# A two-helix minibinder against bacterial cysteine-tRNA ligase

A tyrosine in a loop of bacterial cysteine-tRNA ligase was the landmark of this binding site, which also took in hydrophobic patches on the target's helices and several charged side chains. A 64-residue minibinder laid two helices across this surface.

Target sequence: MTVESEPMSKSLGNFITIRDALSLYHPQVIRLFLLSRHYRSPVDFSKEAVSNIKSALVRAYRTLEKLDDILGPLDKDSMDISLEVTPQDSDFINRFTGVMDDDLNTAGAVGLIFEKIRELNKKIEEKKGDWKKELQKDRNELFLAGDVLGIFHEPPKVFFDQVSERELPVEISEIEQMIEERAEARKRKDWKRADAIRDRLKEMGVILEDTPEGTKWRLNV

Starting binder: SRPRSPDMTTRELFQDYRREFIEANQRIQDEAEAMLRSGELSSSERPRAAAAYSQSVLLLLAFQ

Here is the predicted structure of the unmutated complex.
């Protein structure tokens, strides 16, 4: 049994294999999408829903990047200190344990994590009180929760580079095959098919440029 | 997993959650794989088992 050929979803008109999903989205995006529902619940894959999760994760990593700029890289000694407290000493940790004690309610846990990210952004904007010390504590708790769920394990720069590598909607070989098929359609003057292929590529974010030497392509971003 | 103590540190508790999450998904993966290999699945059971298998694989990847 090959894992990559198994469907991820049985939603109408949207069967996606693991290989297809990983070619379109960063693994952490797919993971967060799955975690945003109860881990036992059936998942109806939707490209719009996964794309919204991608946007949310990118924004979260922008916040993590800001924290690195303000506080410096994550300090392991600061993390060890945070681990010495009991869950009842922190509102976030106490609420996190509450949702996890409820049959590993990962959707609830994700909600709490993104709520904390919004609070972090607000503290960065307002800069009230001992806000940098509060950010440090908040970042530590965020990464502790992330470690449980398997998210936030990449440095922000690495994550952004990896997301950029996946901006292609399909494999390069598939793009090149579609371009070759379009060229053949043009050669036999099947303009309707040639236009359909160009339009499909454009919907995927691929822009074609016909030159005397051949057809070039680029991503529309 | 063992009963939780009210004196449990954050480190101990989060290690337990991480372990429980990994174990729960491993069980789902193993059960789904066994169902798929059996070959006696209804038309509604096979897509559910395949989805469960695939989702558990993706969820476990971060802990490899």
């Amino acid at each position: 049994m090959t894992v990559e050929s198994e469907p991820m979803s049985k939603s109408l008109g949207n069967f996606i294999t693991i290989r297809d999903a990983l070619s379109l989205y960063h693994p952490q995006v797919i993971r967060l999408f799955l975690l945003s529902r109860h881990y036992r619940s059936p998942v109806d894959f939707s490209k719009e829903a996964v794309s919204n999760i991608k946007s949310a994760l990118v924004r979260a990593y922008r916040t993590l990047e800001k924290l690195d700029d303000i506080l410096g890289p994550l300090d392991k000694d600061s993390m060890d200190i945070s681990l010495e407290v009991t869950p009842q000493d922190s509102d976030f940790i106490n609420r996190f344990t509450g949702v996890m004690d409820d049959d590993l309610n990962t959707a609830g846990a994700v909600g709490l994590i993104f709520e904390k990210i919004r609070e972090l952004n607000k503290k960065i904007e307002e800069k009230k009180g001992d806000w940098k010390k509060e950010l440090q504590k908040d970042r530590n708790e965020l990464f502790l929760a992330g470690d449980v769920l398997g998210i936030f394990h990449e440095p922000p720069k690495v994550f952004f580079d990896q997301v950029s590598e996946r901006e292609l909607p399909v494999e390069i070989s598939e793009i090149e095959q579609m371009i070759e098929e379009r060229a053949e359609a043009r050669k036999r003057k099947d303009w309707k098919r040639a236009d359909a292929i160009r339009d499909r590529l454009k919907e995927m974010g691929v822009i074609l440029e016909d030159t005397p030497e051949g057809t070039k392509w680029r991503l529309n971003v | 997993s063992r009963p939780r103590s009210p004196d449990m540190t954050t480190r101990e508790l989060f290690q337990d959650y991480r372990r429980e999450f990994i174990e729960a998904n491993q069980r789902i993966q193993d059960e789904a794989e066994a169902m798929l290999r059996s070959g006696e699945l209804s038309s509604s059971e096979r897509p559910r088992a395949a989805a469960a298998y695939s989702q558990s694989v993706l969820l476990l990847l971060a802990f490899q």

None of these binders was made or assayed, so all structures and outcomes are computed. Each mutant was built on the best design so far and compared with it, and its substitutions were kept only if it did better.

## Arg4Gln/Leu60Lys

The modelled interface after Arg4Gln/Leu60Lys was plausibly less stable than at the start. Arg4, in the binder's opening loop, had formed a salt bridge with target Asp101, whereas the neutral glutamine found no lasting partner. In helix 2, Leu60 had only grazed target Arg31, and lysine lost even that. The missing salt bridge was a likely cause, although neither substitution was tried alone.

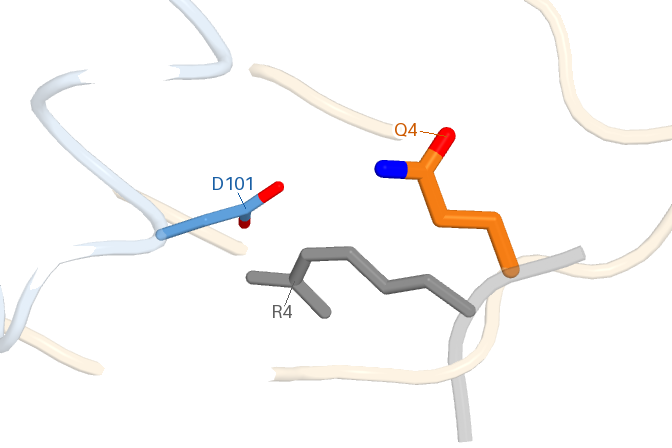
Arg4Gln near target Asp101, with the old side chain in gray, the new one in orange and the target in blue. Only one of the repeated predictions is pictured each time, with dashes for its possible hydrogen bonds; the text follows the consensus of the predictions, so the two can differ.

## Ala52Leu/Phe63Tyr

Predicted affinity following Ala52Leu/Phe63Tyr turned out higher, and both helix 2 substitutions were carried forward. Ala52 had made no lasting contact, but the longer leucine reached target Pro42. Phe63 had rested against target Val148, Leu149 and Gly150. Tyrosine stayed on that patch and added hydrogen bonds to target Arg31 and the Val148 backbone. The gain could have come from the new packing, the added hydroxyl or both.

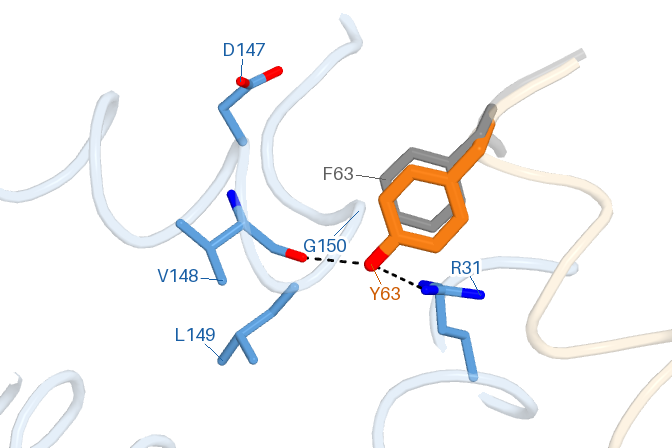
Phe63Tyr among target Arg31, Val148, Leu149 and Gly150.

## Phe14Met/Asn25Arg/Arg48His

With Phe14Met/Asn25Arg/Arg48His, predicted binding appeared unaffected. In helix 1, methionine reached the same hydrophobic pocket as Phe14, formed by target Ile93, Phe96, Leu144, Ala145 and Val148. Arg25 lay against target Tyr39 and hydrogen-bonded to its backbone, while His48 kept the arginine's contact with target Pro42. Binder Phe21 lost its packing against target Tyr39, which may have offset any gain.

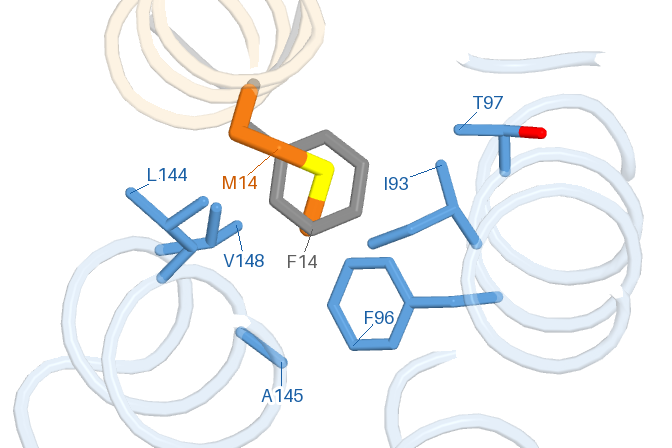
Phe14Met surrounded by target Ile93, Phe96, Leu144, Ala145 and Val148.

## Asn25Leu/Ile28Val/Pro47Ala

The computed interface after Asn25Leu/Ile28Val/Pro47Ala was plausibly more stable, making this the best design so far. Asn25 had only brushed target Tyr39, whereas leucine settled against it, offering a nonpolar surface suited to an aromatic ring. The smaller Val28 preserved contact with target Tyr39 and Arg40. In helix 2, Ala47 met target Lys10, which the proline in the parent design had not steadily reached. No substitution could be credited alone, and all three were carried forward.

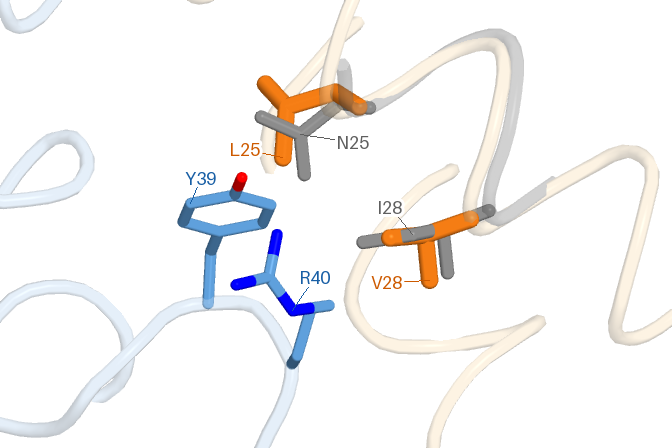
Ile28Val and Asn25Leu beside target Tyr39 and Arg40.

## Ser54Ala/Leu58Ile/Ala62Gly

Predicted affinity following Ser54Ala/Leu58Ile/Ala62Gly was unchanged. All three sat in helix 2. Ala54 touched target Ile18 as serine had. Ile58 retained target Ile18, Leu22 and Leu34, added Ile30, and hydrogen-bonded through its own backbone to Arg31. Without a methyl group, Gly62 gave up most of the packing against target Arg31 and Gly150, so small gains and losses may have cancelled.

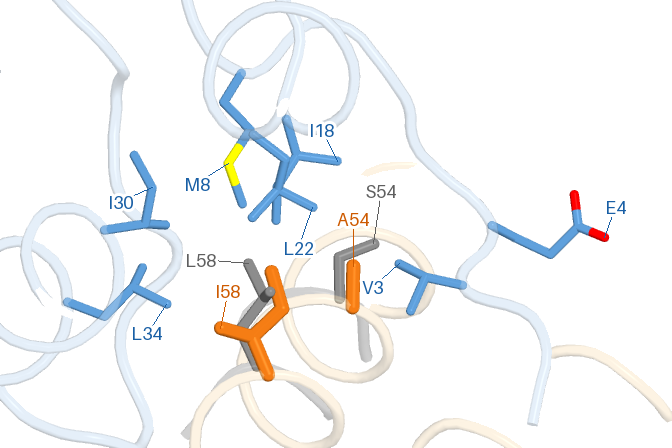
Leu58Ile and Ser54Ala with target Ile18, Leu22, Ile30 and Leu34.

## Thr10Pro/Ser54Ala

In the presence of Thr10Pro/Ser54Ala, modelled binding appeared unaffected. Thr10, at the start of helix 1, had hydrogen-bonded to the backbone of target Val85. Proline, often tolerated in a helix's first turn, traded that bond for packing against target Leu83 and Pro87 while keeping Ile93. Ala54 again stayed against target Ile18.

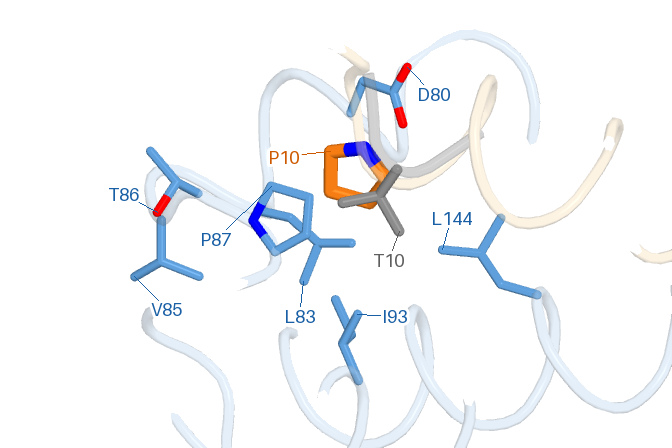
Thr10Pro near target Leu83, Val85, Pro87 and Ile93.

## Thr10Pro/Ala62Gly

The predicted interface after Thr10Pro/Ala62Gly was plausibly as stable as before. Pro10 made the same exchange of a hydrogen bond for nonpolar contact. Gly62 only skimmed target Arg31 and Gly150, and its binder neighbor Tyr63 lost a hydrogen bond to the backbone of target Leu149, with no evident net cost.

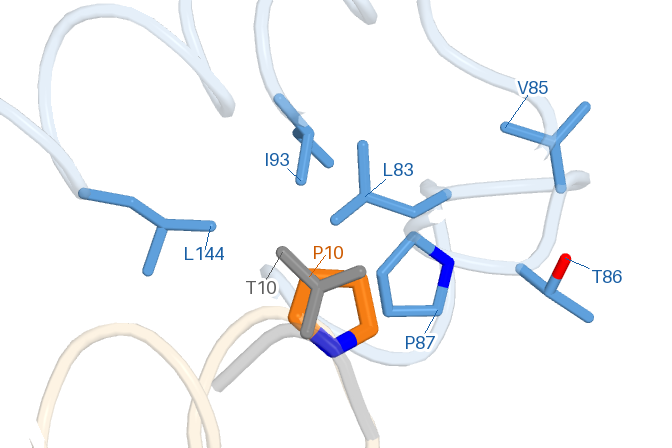
Thr10Pro with target Leu83, Val85, Pro87, Ile93 and Leu144.

## Thr10Pro/Glu20Asp/Ala62Gly

Computed affinity following Thr10Pro/Glu20Asp/Ala62Gly turned out unchanged. This mutant differed from the preceding one only by a shorter acid at position 20 in helix 1. Both glutamate and aspartate made just glancing contact with target Leu104, which suggested that side-chain length mattered little there.

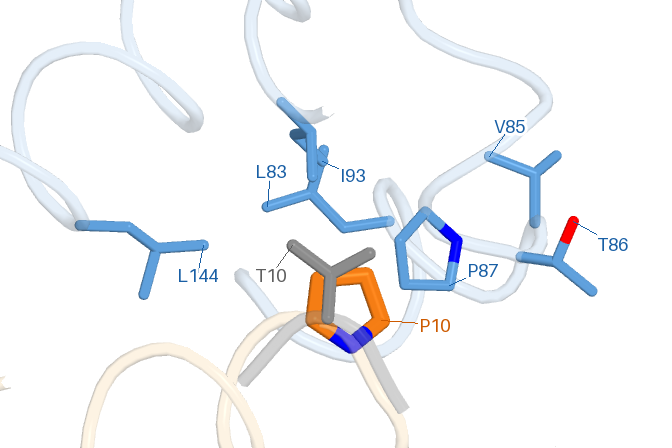
Thr10Pro alongside target Leu83, Val85 and Ile93.

## Tyr17Leu/Ser54Thr/Leu58Phe

With Tyr17Leu/Ser54Thr/Leu58Phe, predicted binding appeared much the same. In helix 1, Tyr17 had hydrogen-bonded to target Asp101 and the Thr97 backbone. Leucine could do neither and lay against target Phe96 and Val148. On helix 2, Thr54 gained a hydrogen bond to the backbone of target Val3, and the larger Phe58 extended its packing to target Pro27, Ile30 and Arg31. Compensation between the helices was possible, but the tyrosine's bonds may simply have contributed little.

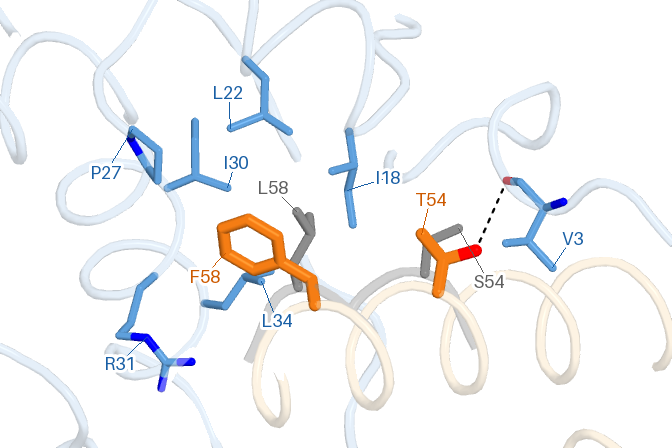
Leu58Phe and Ser54Thr among target Val3, Ile18, Pro27, Ile30 and Arg31.

## Phe14Leu/Arg18Tyr/Val28Tyr

The modelled interface after Phe14Leu/Arg18Tyr/Val28Tyr was plausibly less stable. Leu14 still touched target Phe96 and Leu144 but no longer reached Ile93, Ala145 or Val148. One turn along helix 1, Tyr18 remained against target Asp147 and Val148 but could not replace the arginine's salt bridge to Asp147. Tyr28 kept the valine's partners. An underfilled pocket and the lost charge pair were both reasonable explanations, and this mutant did not separate them.

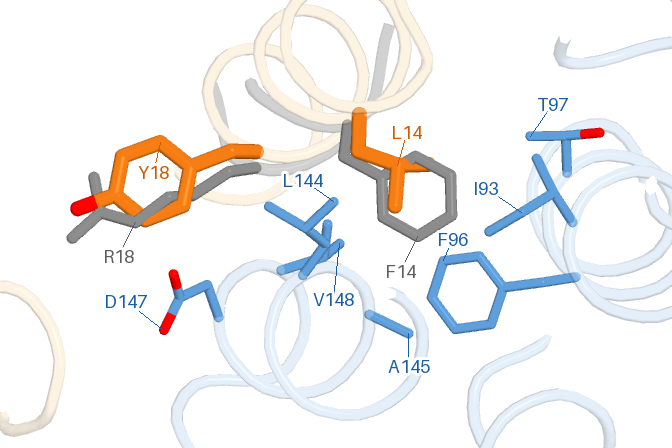
Phe14Leu and Arg18Tyr with target Ile93, Phe96, Leu144, Asp147 and Val148.

## Thr10Pro/Ser54Ala/Leu58Ile

Expected affinity following Thr10Pro/Ser54Ala/Leu58Ile was unchanged. Pro10 lay against target Leu83 and Ile93 without the threonine's hydrogen bond, and Ala54 eased away from target Ile18. Ile58 covered target Ile18, Leu22 and Leu34 just as leucine had, suggesting that this patch accepted either branching pattern.

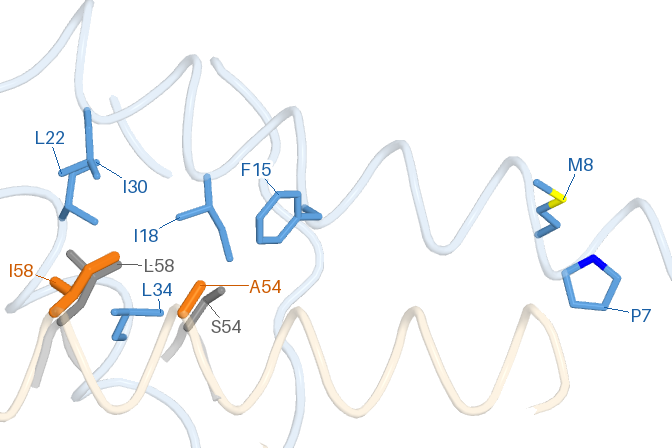
Leu58Ile and Ser54Ala near target Met8, Ile18, Leu22 and Leu34.

## Asp7Asn/Asp16Ser/Ala62Gly

In the presence of Asp7Asn/Asp16Ser/Ala62Gly, computed binding appeared unaffected. Binder positions 7, in the opening loop, and 16, in helix 1, had no persistent target partner before or after, which probably explained why their charges were dispensable. Gly62 again loosened the contact with target Arg31 and Gly150.

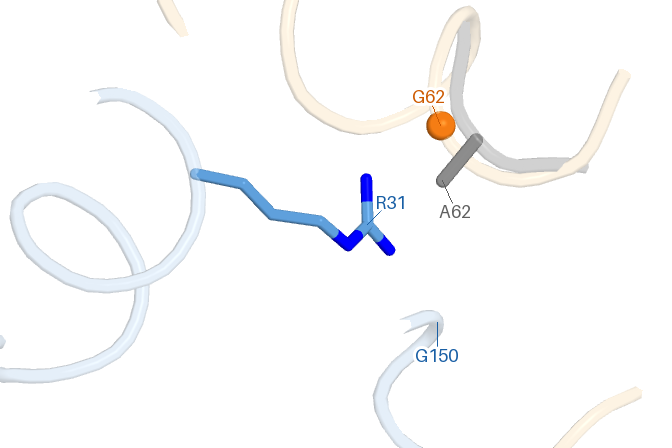
Ala62Gly beside target Arg31 and Gly150.

## Arg18His/Leu52Asn

The predicted interface after Arg18His/Leu52Asn was plausibly less stable. Histidine, shorter than arginine and mostly neutral, replaced the salt bridge to target Asp147 with hydrogen bonds. Leu52 had lain along target Arg40, Ser41 and Pro42, a stretch that the polar asparagine scarcely touched. New backbone hydrogen bonds from the start of helix 1 to target Leu83 and Val85 apparently did not compensate. Either substitution could have been responsible.

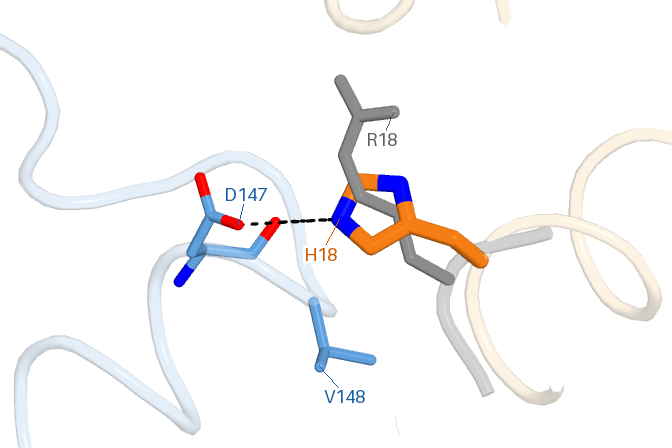
Arg18His next to target Asp147 and Val148.

## Leu13Lys/Gln15Arg/Leu58Tyr

Modelled affinity following Leu13Lys/Gln15Arg/Leu58Tyr turned out unchanged. In helix 1, position 13 stayed at the fringe near target Thr97, and Arg15 lost the glutamine's hydrogen bond to target Asp147. Tyr58 left target Ile18 but picked up Ile30, Arg31 and a hydrogen bond to the Pro27 backbone. The binder's Gln15 bond had also vanished in both Arg18 mutants, so its loss here made it a less likely cause of their decline.

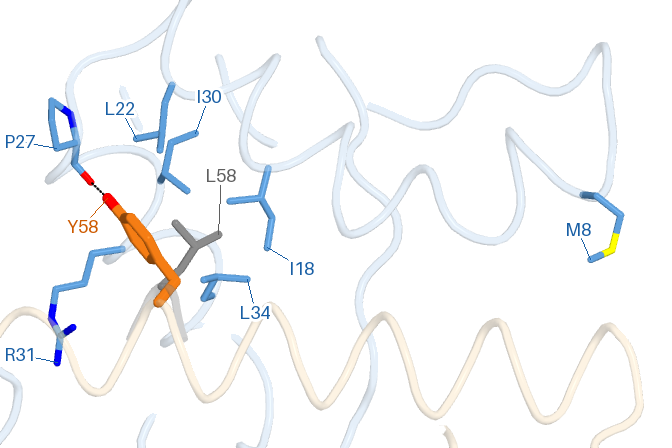
Leu58Tyr among target Ile18, Leu22, Pro27, Ile30, Arg31 and Leu34.

## Arg11Asp/Leu58Phe

With Arg11Asp/Leu58Phe, predicted binding appeared unaffected. Early in helix 1, Arg11 had rested against target Asp80 and Leu144, and aspartate touched target Ile81 instead. The charge reversal may have been tolerated because Arg11 formed no salt bridge in the best design so far. Phe58 again spread to target Pro27, Ile30 and Arg31 without a net benefit.

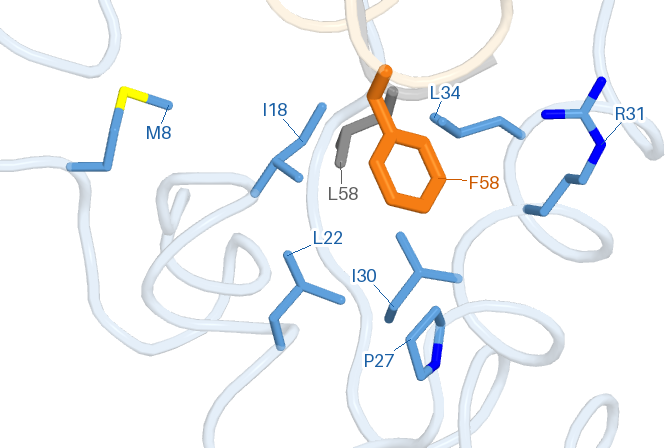
Leu58Phe with target Ile18, Leu22, Pro27, Ile30, Arg31 and Leu34.

## Met35Glu/Ala62Gly

The computed interface after Met35Glu/Ala62Gly was plausibly as stable as before. Neither methionine nor glutamate at position 35 of helix 1 engaged the target, giving a fairly clean view of Gly62. Its looser fit against target Arg31 and Gly150, and the accompanying loss of binder Tyr63's hydrogen bond to target Leu149, seemed to cost little.

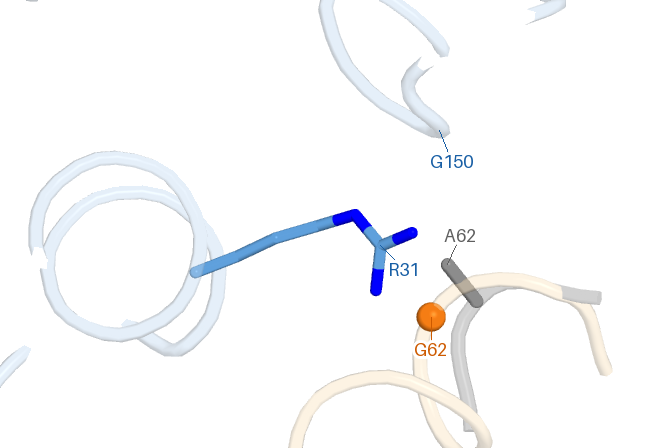
Ala62Gly near target Arg31 and Gly150.

## Thr10Pro/Ser54Ala/Ala62Gly

Predicted affinity following Thr10Pro/Ser54Ala/Ala62Gly was unchanged. Pro10 met target Leu83 and Ile93, Ala54 held target Ile18, and Gly62 made only faint contact with target Arg31, Gly150 and His153. Together, these substitutions behaved much as they had in pairs.

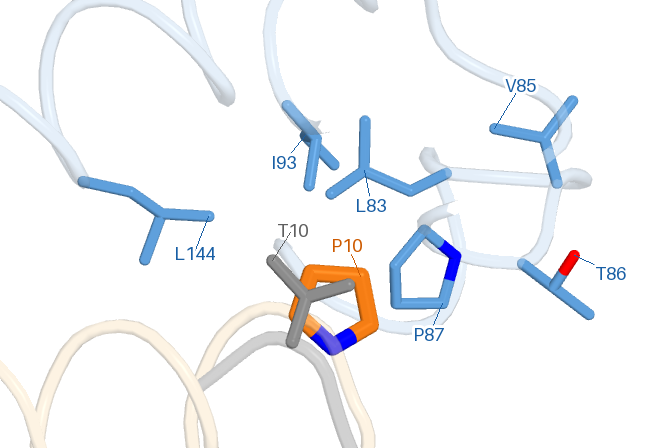
Thr10Pro beside target Leu83, Val85, Pro87 and Ile93.

## The design with Asn25Leu/Ile28Val/Pro47Ala/Ala52Leu/Phe63Tyr

The best design overall combined Ala52Leu/Phe63Tyr with Asn25Leu/Ile28Val/Pro47Ala. It was predicted to bind better than the starting binder, and its interface was modelled with confidence.

Final binder: SRPRSPDMTTRELFQDYRREFIEALQRVQDEAEAMLRSGELSSSERARAAALYSQSVLLLLAYQ

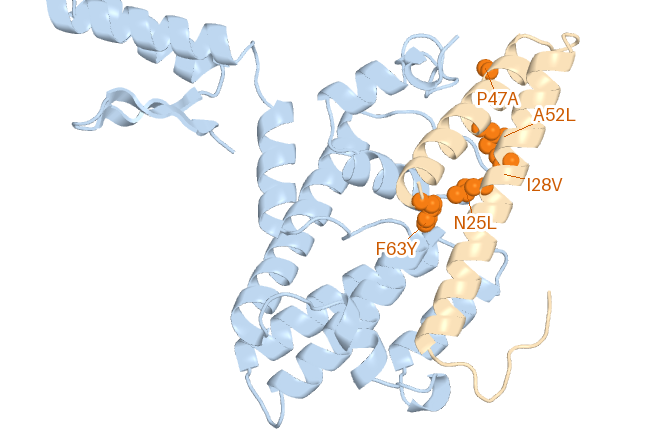
The whole final complex, with the target in pale blue, the binder in pale orange and the side chains that differ from the start as orange spheres.

## What this target wanted from a binder

The predictions favored nonpolar cover for the target loop from Tyr39 to Pro42. Binder Phe21, Ala24, Leu25 and Val28 gathered around the tyrosine, while Leu52 lay along the rest of that stretch and Gln55 hydrogen-bonded to the loop's backbone. Both improvements added a leucine here, although each came with other substitutions. Those included a small alanine at 47, beside target Lys10, and a tyrosine at 63, which in the final design bonded to the backbone of target Val148 and Leu149.

On helix 1, the predictions also favored a hydrophobic side chain at 14 that spanned the pocket from target Ile93 to Val148, as phenylalanine and methionine did, and an arginine at 18 opposite target Asp147. On helix 2, Leu58 and Leu59 covered the patch around target Leu34. Position 58 also accepted isoleucine, phenylalanine or tyrosine, though extra bulk brought no predicted gain. Binder positions 10, 54 and 62 tolerated the alternatives tried.

The changes to avoid, on this evidence, were removing the arginine at binder position 4 or 18, underfilling the pocket at 14, and putting a short polar residue at 52. Each occurred alongside other substitutions, so these remained inferences, but every mutant predicted to bind more weakly had given up a salt bridge to a target aspartate.